Mutating a nanobody against an FCD domain-containing protein

The target was an FCD domain-containing protein from Stappiaceae, possibly a single domain of it: MAGHVLAGLSDEERHALYLRLIQRLLPGLHGELEHRPLNGELLIRHQVLLQRAHDAERRRGIAGHWTFDANRLIGLAQAVEIAGKLASRL

The starting nanobody, numbered sequentially like the target, was: QVQLQESGGGLVQAGGSLRLSCAASGRTFIITVTAWFRQTPGKEREFVAAISRSKDLILYADSVKGRLTISRGNAKNTVSLQMNVLKPDDTAVYYCAAGPNEYGNGYDYWGQGTQVTVSS

All structures and outcomes here were computed, and none was checked by experiment.

The first candidate combined P100V and Y103G, and the predicted effect on binding was a large impairment. In the binder's CDR3, Pro100 had made a backbone hydrogen bond to target Asn71, while Tyr103 had rested against target Leu21, Ile74 and Gly75 and hydrogen-bonded to Gln78. The candidate could not be placed reliably on the target. Glycine removed the aromatic ring and valine released proline's constraint on the loop, so either could have been responsible. The starting design remained the incumbent, the best so far.

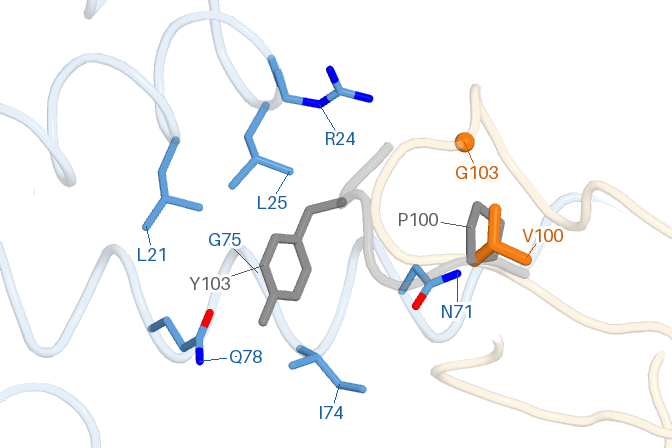
Y103G and P100V overlaid on the incumbent's pose near target Leu21, Asn71 and Ile74, with old side chains gray, new ones orange and target residues blue. Each close-up shows one of several predicted models, with close polar atoms joined by dashes; a bond that most other predictions lack is treated as absent in the text.

Modeling suggested that with S52R, P100D and Y103N the binder lost much of its affinity. No dependable pose emerged. Its Ser52, in CDR2, had only grazed target Ile74, a nonpolar partner ill suited to arginine. The same two CDR3 positions had changed again, and asparagine was probably a poor substitute for a ring lying against leucine and isoleucine.

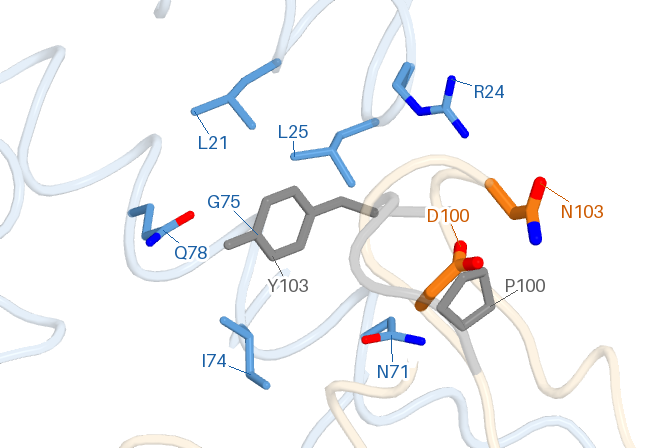
Y103N and P100D overlaid on the incumbent's pose near target Leu21, Asn71 and Gln78.

V33M, L57R and Y107F were predicted to make the nanobody bind far worse. Its Val33, in CDR1, had sat against target Ala70 and Asn71, and its Leu57, in CDR2, against target Ala70, Leu73 and Ile74. The binder's Tyr107, in CDR3, had hydrogen-bonded to the backbone of target Phe68 and Ala70. With no reliable pose, added bulk, a charge on a hydrophobic patch and a missing hydroxyl all remained plausible causes.

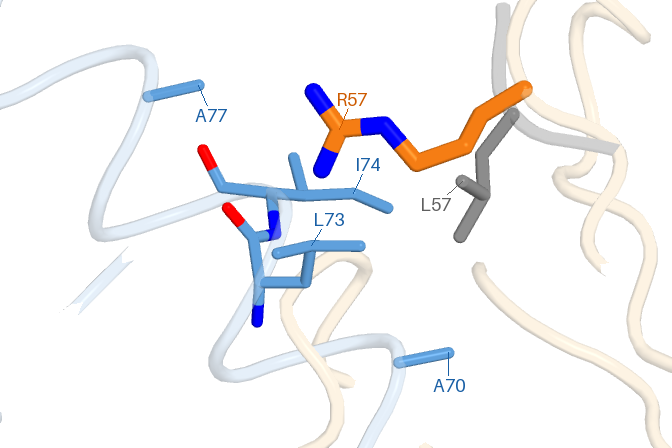
L57R overlaid on the incumbent's pose beside target Ala70, Leu73 and Ile74.

For A50L, G104W and Y107M, the forecast was a severe impairment of binding. The binder's Ala50, in CDR2, had brushed target Ala70, and its Gly104, in CDR3, had skirted target Asp69, Asn71 and Arg72. A light contact need not mean spare room, and the larger side chains may have crowded this stretch. Methionine also lacked the tyrosine hydroxyl. No convincing complex was found.

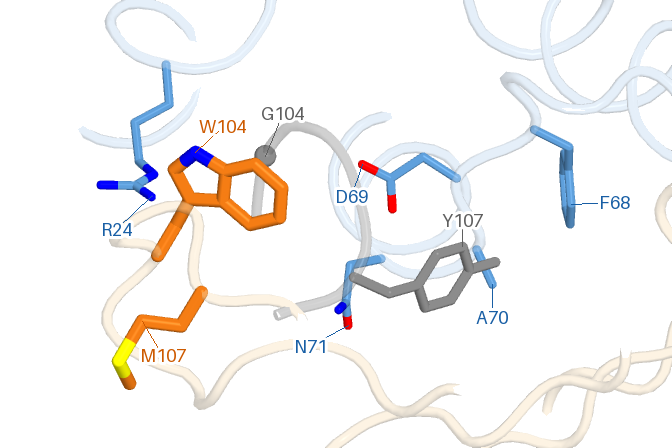
G104W and Y107M overlaid on the incumbent's pose near target Asp69, Ala70 and Asn71.

Upon E102Q, G104V and N105R, all in CDR3, modeled affinity fell steeply. The binder's Glu102 had formed a salt bridge with target Arg24, which neutral glutamine could not reproduce, but the model gave no trustworthy pose to show whether that mattered. Valine restricted a backbone that glycine had left free, and arginine added bulk where the binder's Asn105 had only skimmed target Asp69.

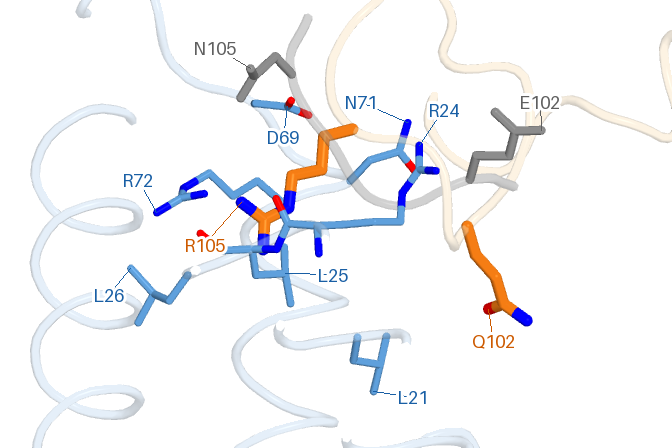
N105R and E102Q overlaid on the incumbent's pose near target Arg24, Asp69 and Arg72.

The pair G104S and Y107S was expected to make binding much weaker. Serine kept a hydroxyl at binder position 107, but was probably too short to reach the target backbone or cover target Asp69 as tyrosine had. Even a small side chain at 104 might also have disturbed the loop. The binding mode was left unresolved.

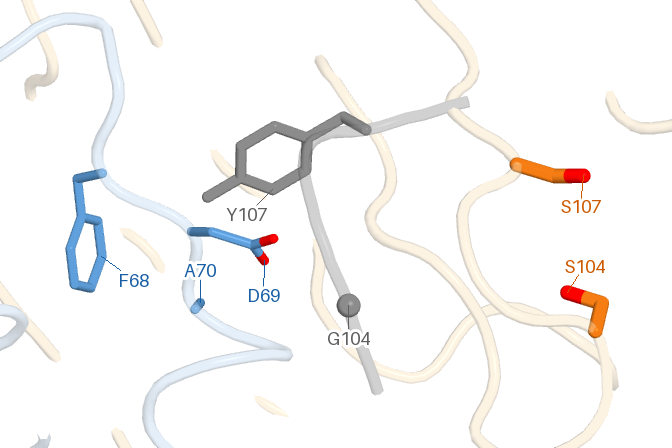
Y107S and G104S overlaid on the incumbent's pose near target Phe68, Asp69 and Ala70.

L59W with E102L amounted to a large predicted impairment. The binder's Leu59, in CDR2, had nestled against target Arg58, Gly61 and Phe68, and tryptophan may have been too big for that space. Leucine at 102 also gave up the charge facing target Arg24. The candidate had no credible placement, and the starting design was still the incumbent.

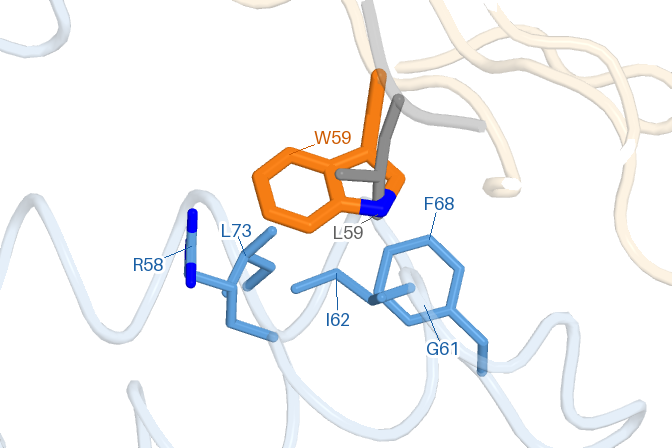
L59W beside target Arg58, Gly61 and Phe68.

Modeling suggested that with T32Q and N105G the binder gained affinity. In CDR1, Thr32 had hydrogen-bonded to target Asn71, whereas Gln32 merely brushed it. In CDR3, Gly105 lay lightly against target Asp69 and Asn71, where asparagine had grazed only Asp69. These contacts hardly explained the gain, though glycine may have let the loop settle more comfortably. Both mutations were carried forward in the new incumbent.

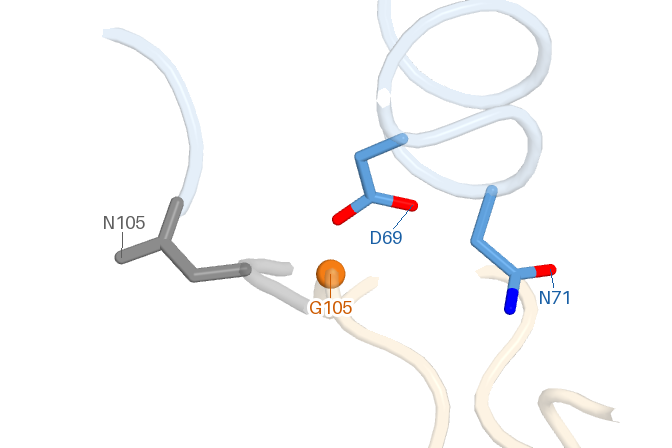
N105G near target Asp69 and Asn71.

G106N and Y107F were predicted to make this incumbent bind far worse. Its Gly106 had made backbone hydrogen bonds to target Asp69 and Asn71, and its Tyr107 had lain against Asp69 while bonding to the backbone of target Ala70. Asparagine may have distorted the close backbone approach, and phenylalanine had no hydroxyl to offer. No reliable pose was obtained.

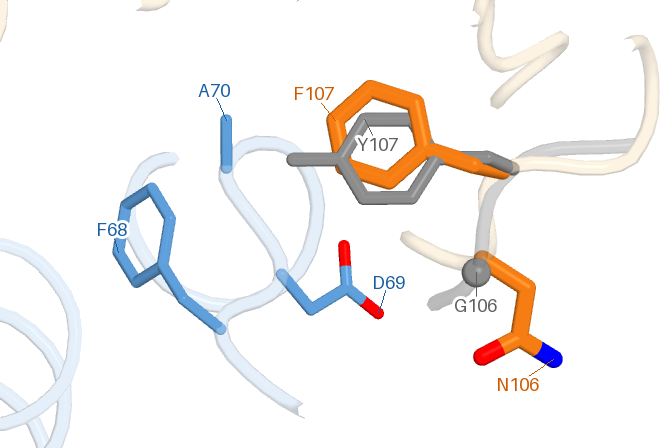
Y107F and G106N overlaid on the incumbent's pose near target Phe68, Asp69 and Ala70.

The verdict on V33A, N101S and E102S was a probable improvement in binding. The binder's Ala33 kept valine's contact with target Ala70 and added a backbone hydrogen bond to Asn71, perhaps because a smaller side chain allowed a closer approach. Its Ser101 had no consistent partner, where Asn101 had brushed target Arg24 and Asn71, and its Ser102 only grazed Asn71. Glu102 had already lost its salt bridge in the incumbent, so little was surrendered there. No mutation could be credited alone, and all three passed into the new incumbent.

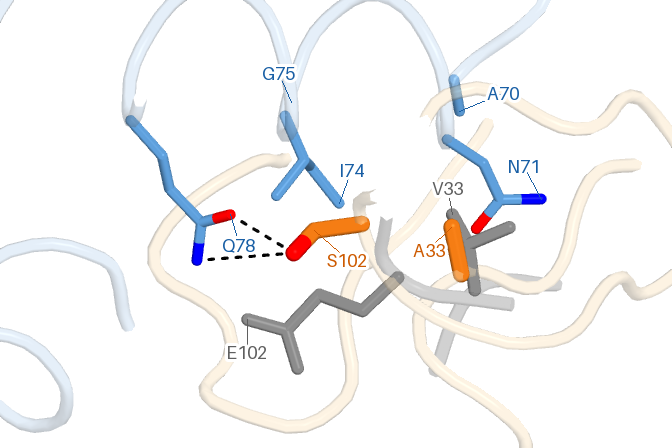
V33A and E102S near target Ala70, Asn71 and Gln78.

With S102R and G106E, the modeled binder lost a great deal of affinity and had no well-defined pose. Its Ser102 had been peripheral, but glutamate at 106 brought both bulk and negative charge to the glycine site that bonded with target Asp69. Crowding and repulsion there were reasonable suspects, although the arginine could not be excluded.

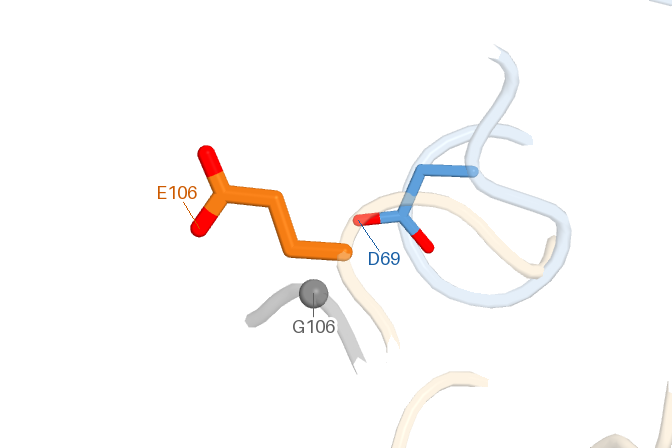
G106E overlaid on the incumbent's pose beside target Asp69.

L57M, P100V and Y103G were expected to make the nanobody bind much more weakly. By now its Pro100 only skimmed target Asn71, and its Tyr103 leaned on target Leu17 and Leu21. Methionine preserved the nonpolar character of binder position 57, whereas the other two mutations repeated the first candidate and again came with an unresolved complex. That pointed toward the CDR3 pair.

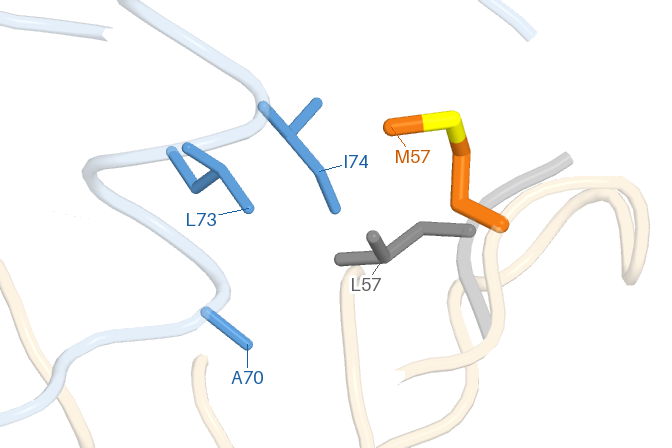
L57M overlaid on the incumbent's pose beside target Ala70, Leu73 and Ile74.

For D56N, G99D and G106N, the prediction was a major impairment. The binder's Asp56, in CDR2, had touched target Met1 and hydrogen-bonded to its backbone, a role asparagine might have partly kept. The other mutations replaced CDR3 glycines next to target Asn71, and one put an acid in the neighborhood of target Asp69. No pose was trustworthy, so strain in the loop remained an inference.

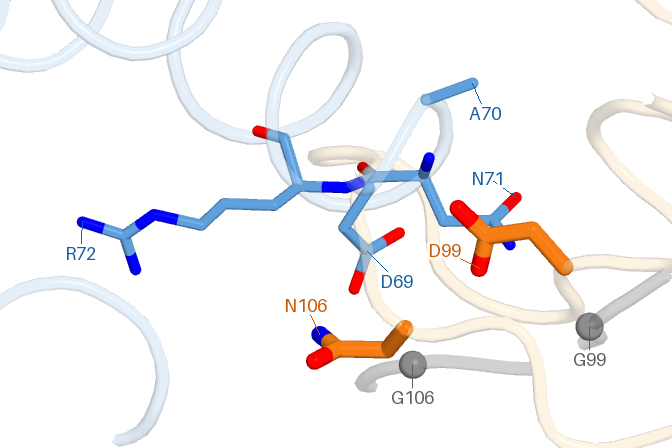
G106N and G99D overlaid on the incumbent's pose near target Asp69, Asn71 and Arg72.

Modeling suggested that upon Q32T and L57M the binder roughly retained its affinity. Its Met57 met target Ala70, Leu73 and Ile74 just as leucine had, and its Thr32, like glutamine, only brushed target Asn71 and Ile74. The hydrophobic patch apparently accepted either nonpolar side chain. Restoring threonine at little apparent cost also hinted that N105G had mattered more in the earlier pair. Neither mutation was kept.

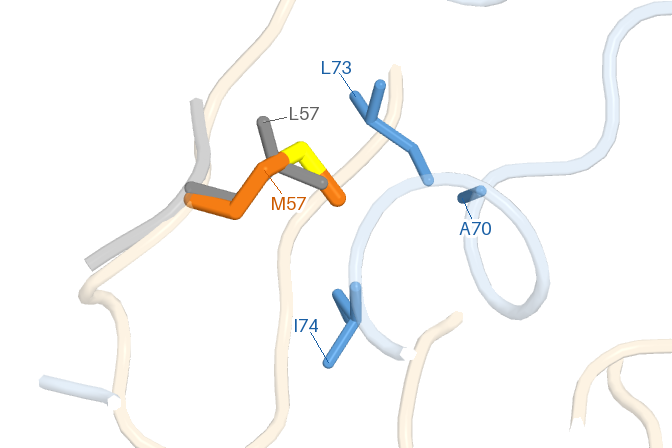
L57M beside target Ala70, Leu73 and Ile74.

A33L and L59K were predicted to make binding far poorer, and the model could not settle on a complex. Leucine put bulk back where the binder's Ala33 had approached target Ala70 and Asn71. Lysine placed a positive charge where the binder's Leu59 had lain against target Arg58 and Phe68, risking both repulsion and the burial of a charge.

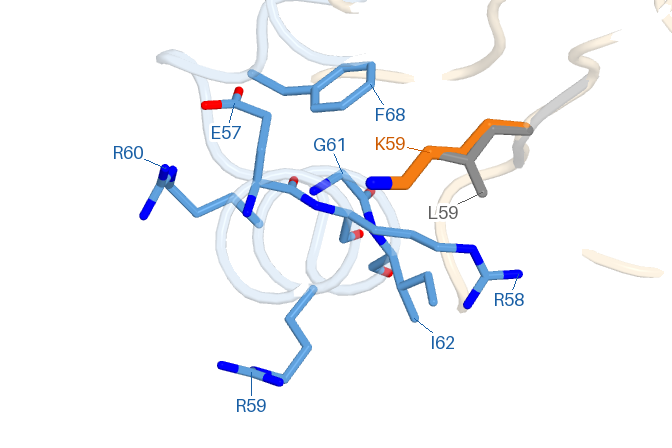
L59K overlaid on the incumbent's pose near target Arg58, Gly61 and Phe68.

L59Q with S102E came out as a large predicted impairment, with no dependable pose. Glutamate at binder position 102 had been compatible with binding in earlier models, which made L59Q the likelier cause. Glutamine was uncharged and not much larger than leucine, so its polar amide may simply have suited target Phe68 poorly.

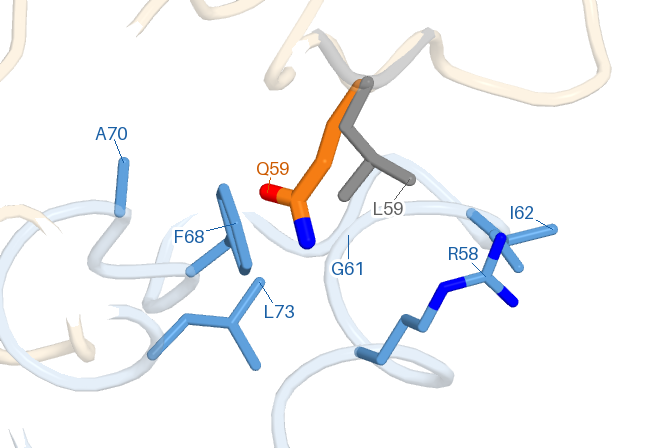
L59Q overlaid on the incumbent's pose near target Arg58, Gly61 and Phe68.

Upon S54T and G106D, computed affinity dropped sharply and the pose became uncertain. The binder's Ser54, in CDR2, had made only glancing contact with target Met1, and threonine was a modest change. Aspartate at 106 seemed the greater disturbance, facing target Asp69 with a like charge. Since neutral asparagine had also featured in steep losses, the missing glycine may have mattered more than charge.

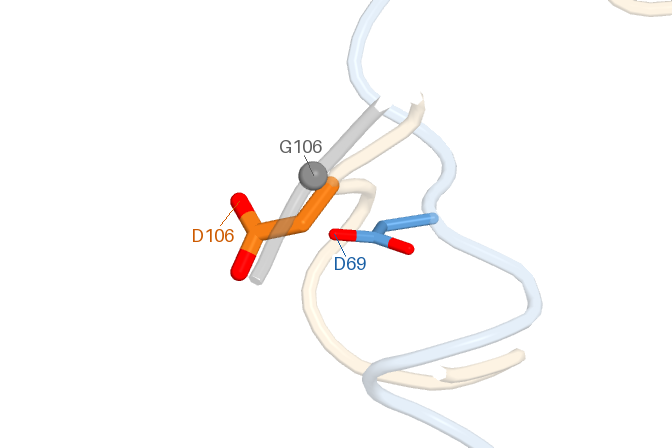
G106D overlaid on the incumbent's pose beside target Asp69.

L59I and S102N were predicted to leave binding about the same. The binder's Ile59 kept contact with target Phe68 but not with Arg58 or Gly61, and its Leu57 lost contact with target Ala70. Its Asn102 brushed target Leu21 in place of Asn71. A moderately sized nonpolar group against Phe68 thus appeared sufficient at 59. The incumbent stayed.

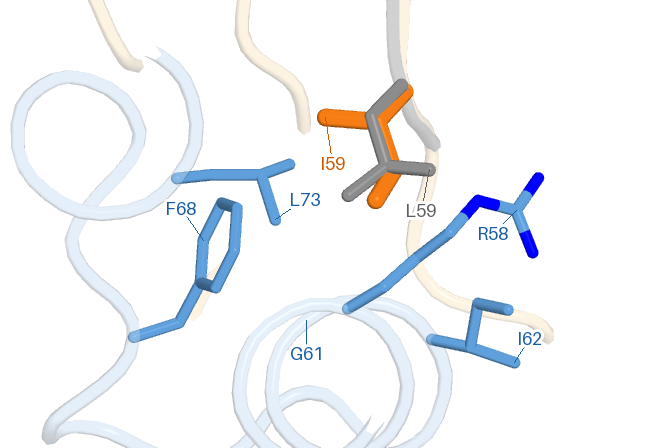
L59I beside target Arg58, Gly61 and Phe68.

The best design overall therefore carried T32Q, V33A, N101S, E102S and N105G. It was predicted to bind far better than the start, with moderate confidence in the modeled interface. Its sequence was: QVQLQESGGGLVQAGGSLRLSCAASGRTFIIQATAWFRQTPGKEREFVAAISRSKDLILYADSVKGRLTISRGNAKNTVSLQMNVLKPDDTAVYYCAAGPSSYGGGYDYWGQGTQVTVSS

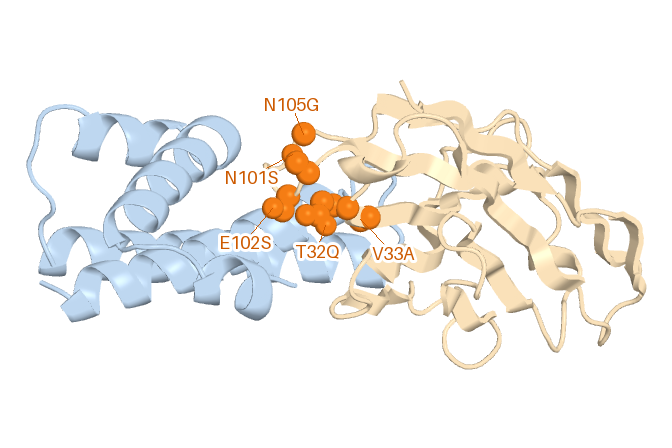
The final complex, with the target pale blue, the binder pale orange and the side chains that differ from the start as orange spheres.

The predictions favored a close fit around target Asp69, Ala70 and Asn71. On the binder, that meant a small residue at 33, glycine at 106 for backbone hydrogen bonds, and tyrosine at 107 to reach the target backbone. The best design also had glycines at 99, 104 and 105 and proline at 100. Nonpolar target surfaces were best met by leucine or methionine at binder position 57, leucine or isoleucine at 59, and Tyr103 against target Leu17 and Leu21.

The binder's Asp56 held target Met1. Its framework contributed too, with Phe37 and Glu44 at target Trp66, Glu46 and Phe47 around target Gly64, and Asp62 at target Ile62, although these framework positions were never varied. Binder positions 32 and 102 allowed some choice, and the salt bridge to target Arg24 appeared dispensable.

The predictions argued against bulk at binder position 33, replacing Gly104 or Gly106, removing Tyr103 or Tyr107, charge at 57, and polar or oversized side chains at 59. Because every candidate changed several residues at once, these preferences rested on patterns across candidates, with no mutation tested alone.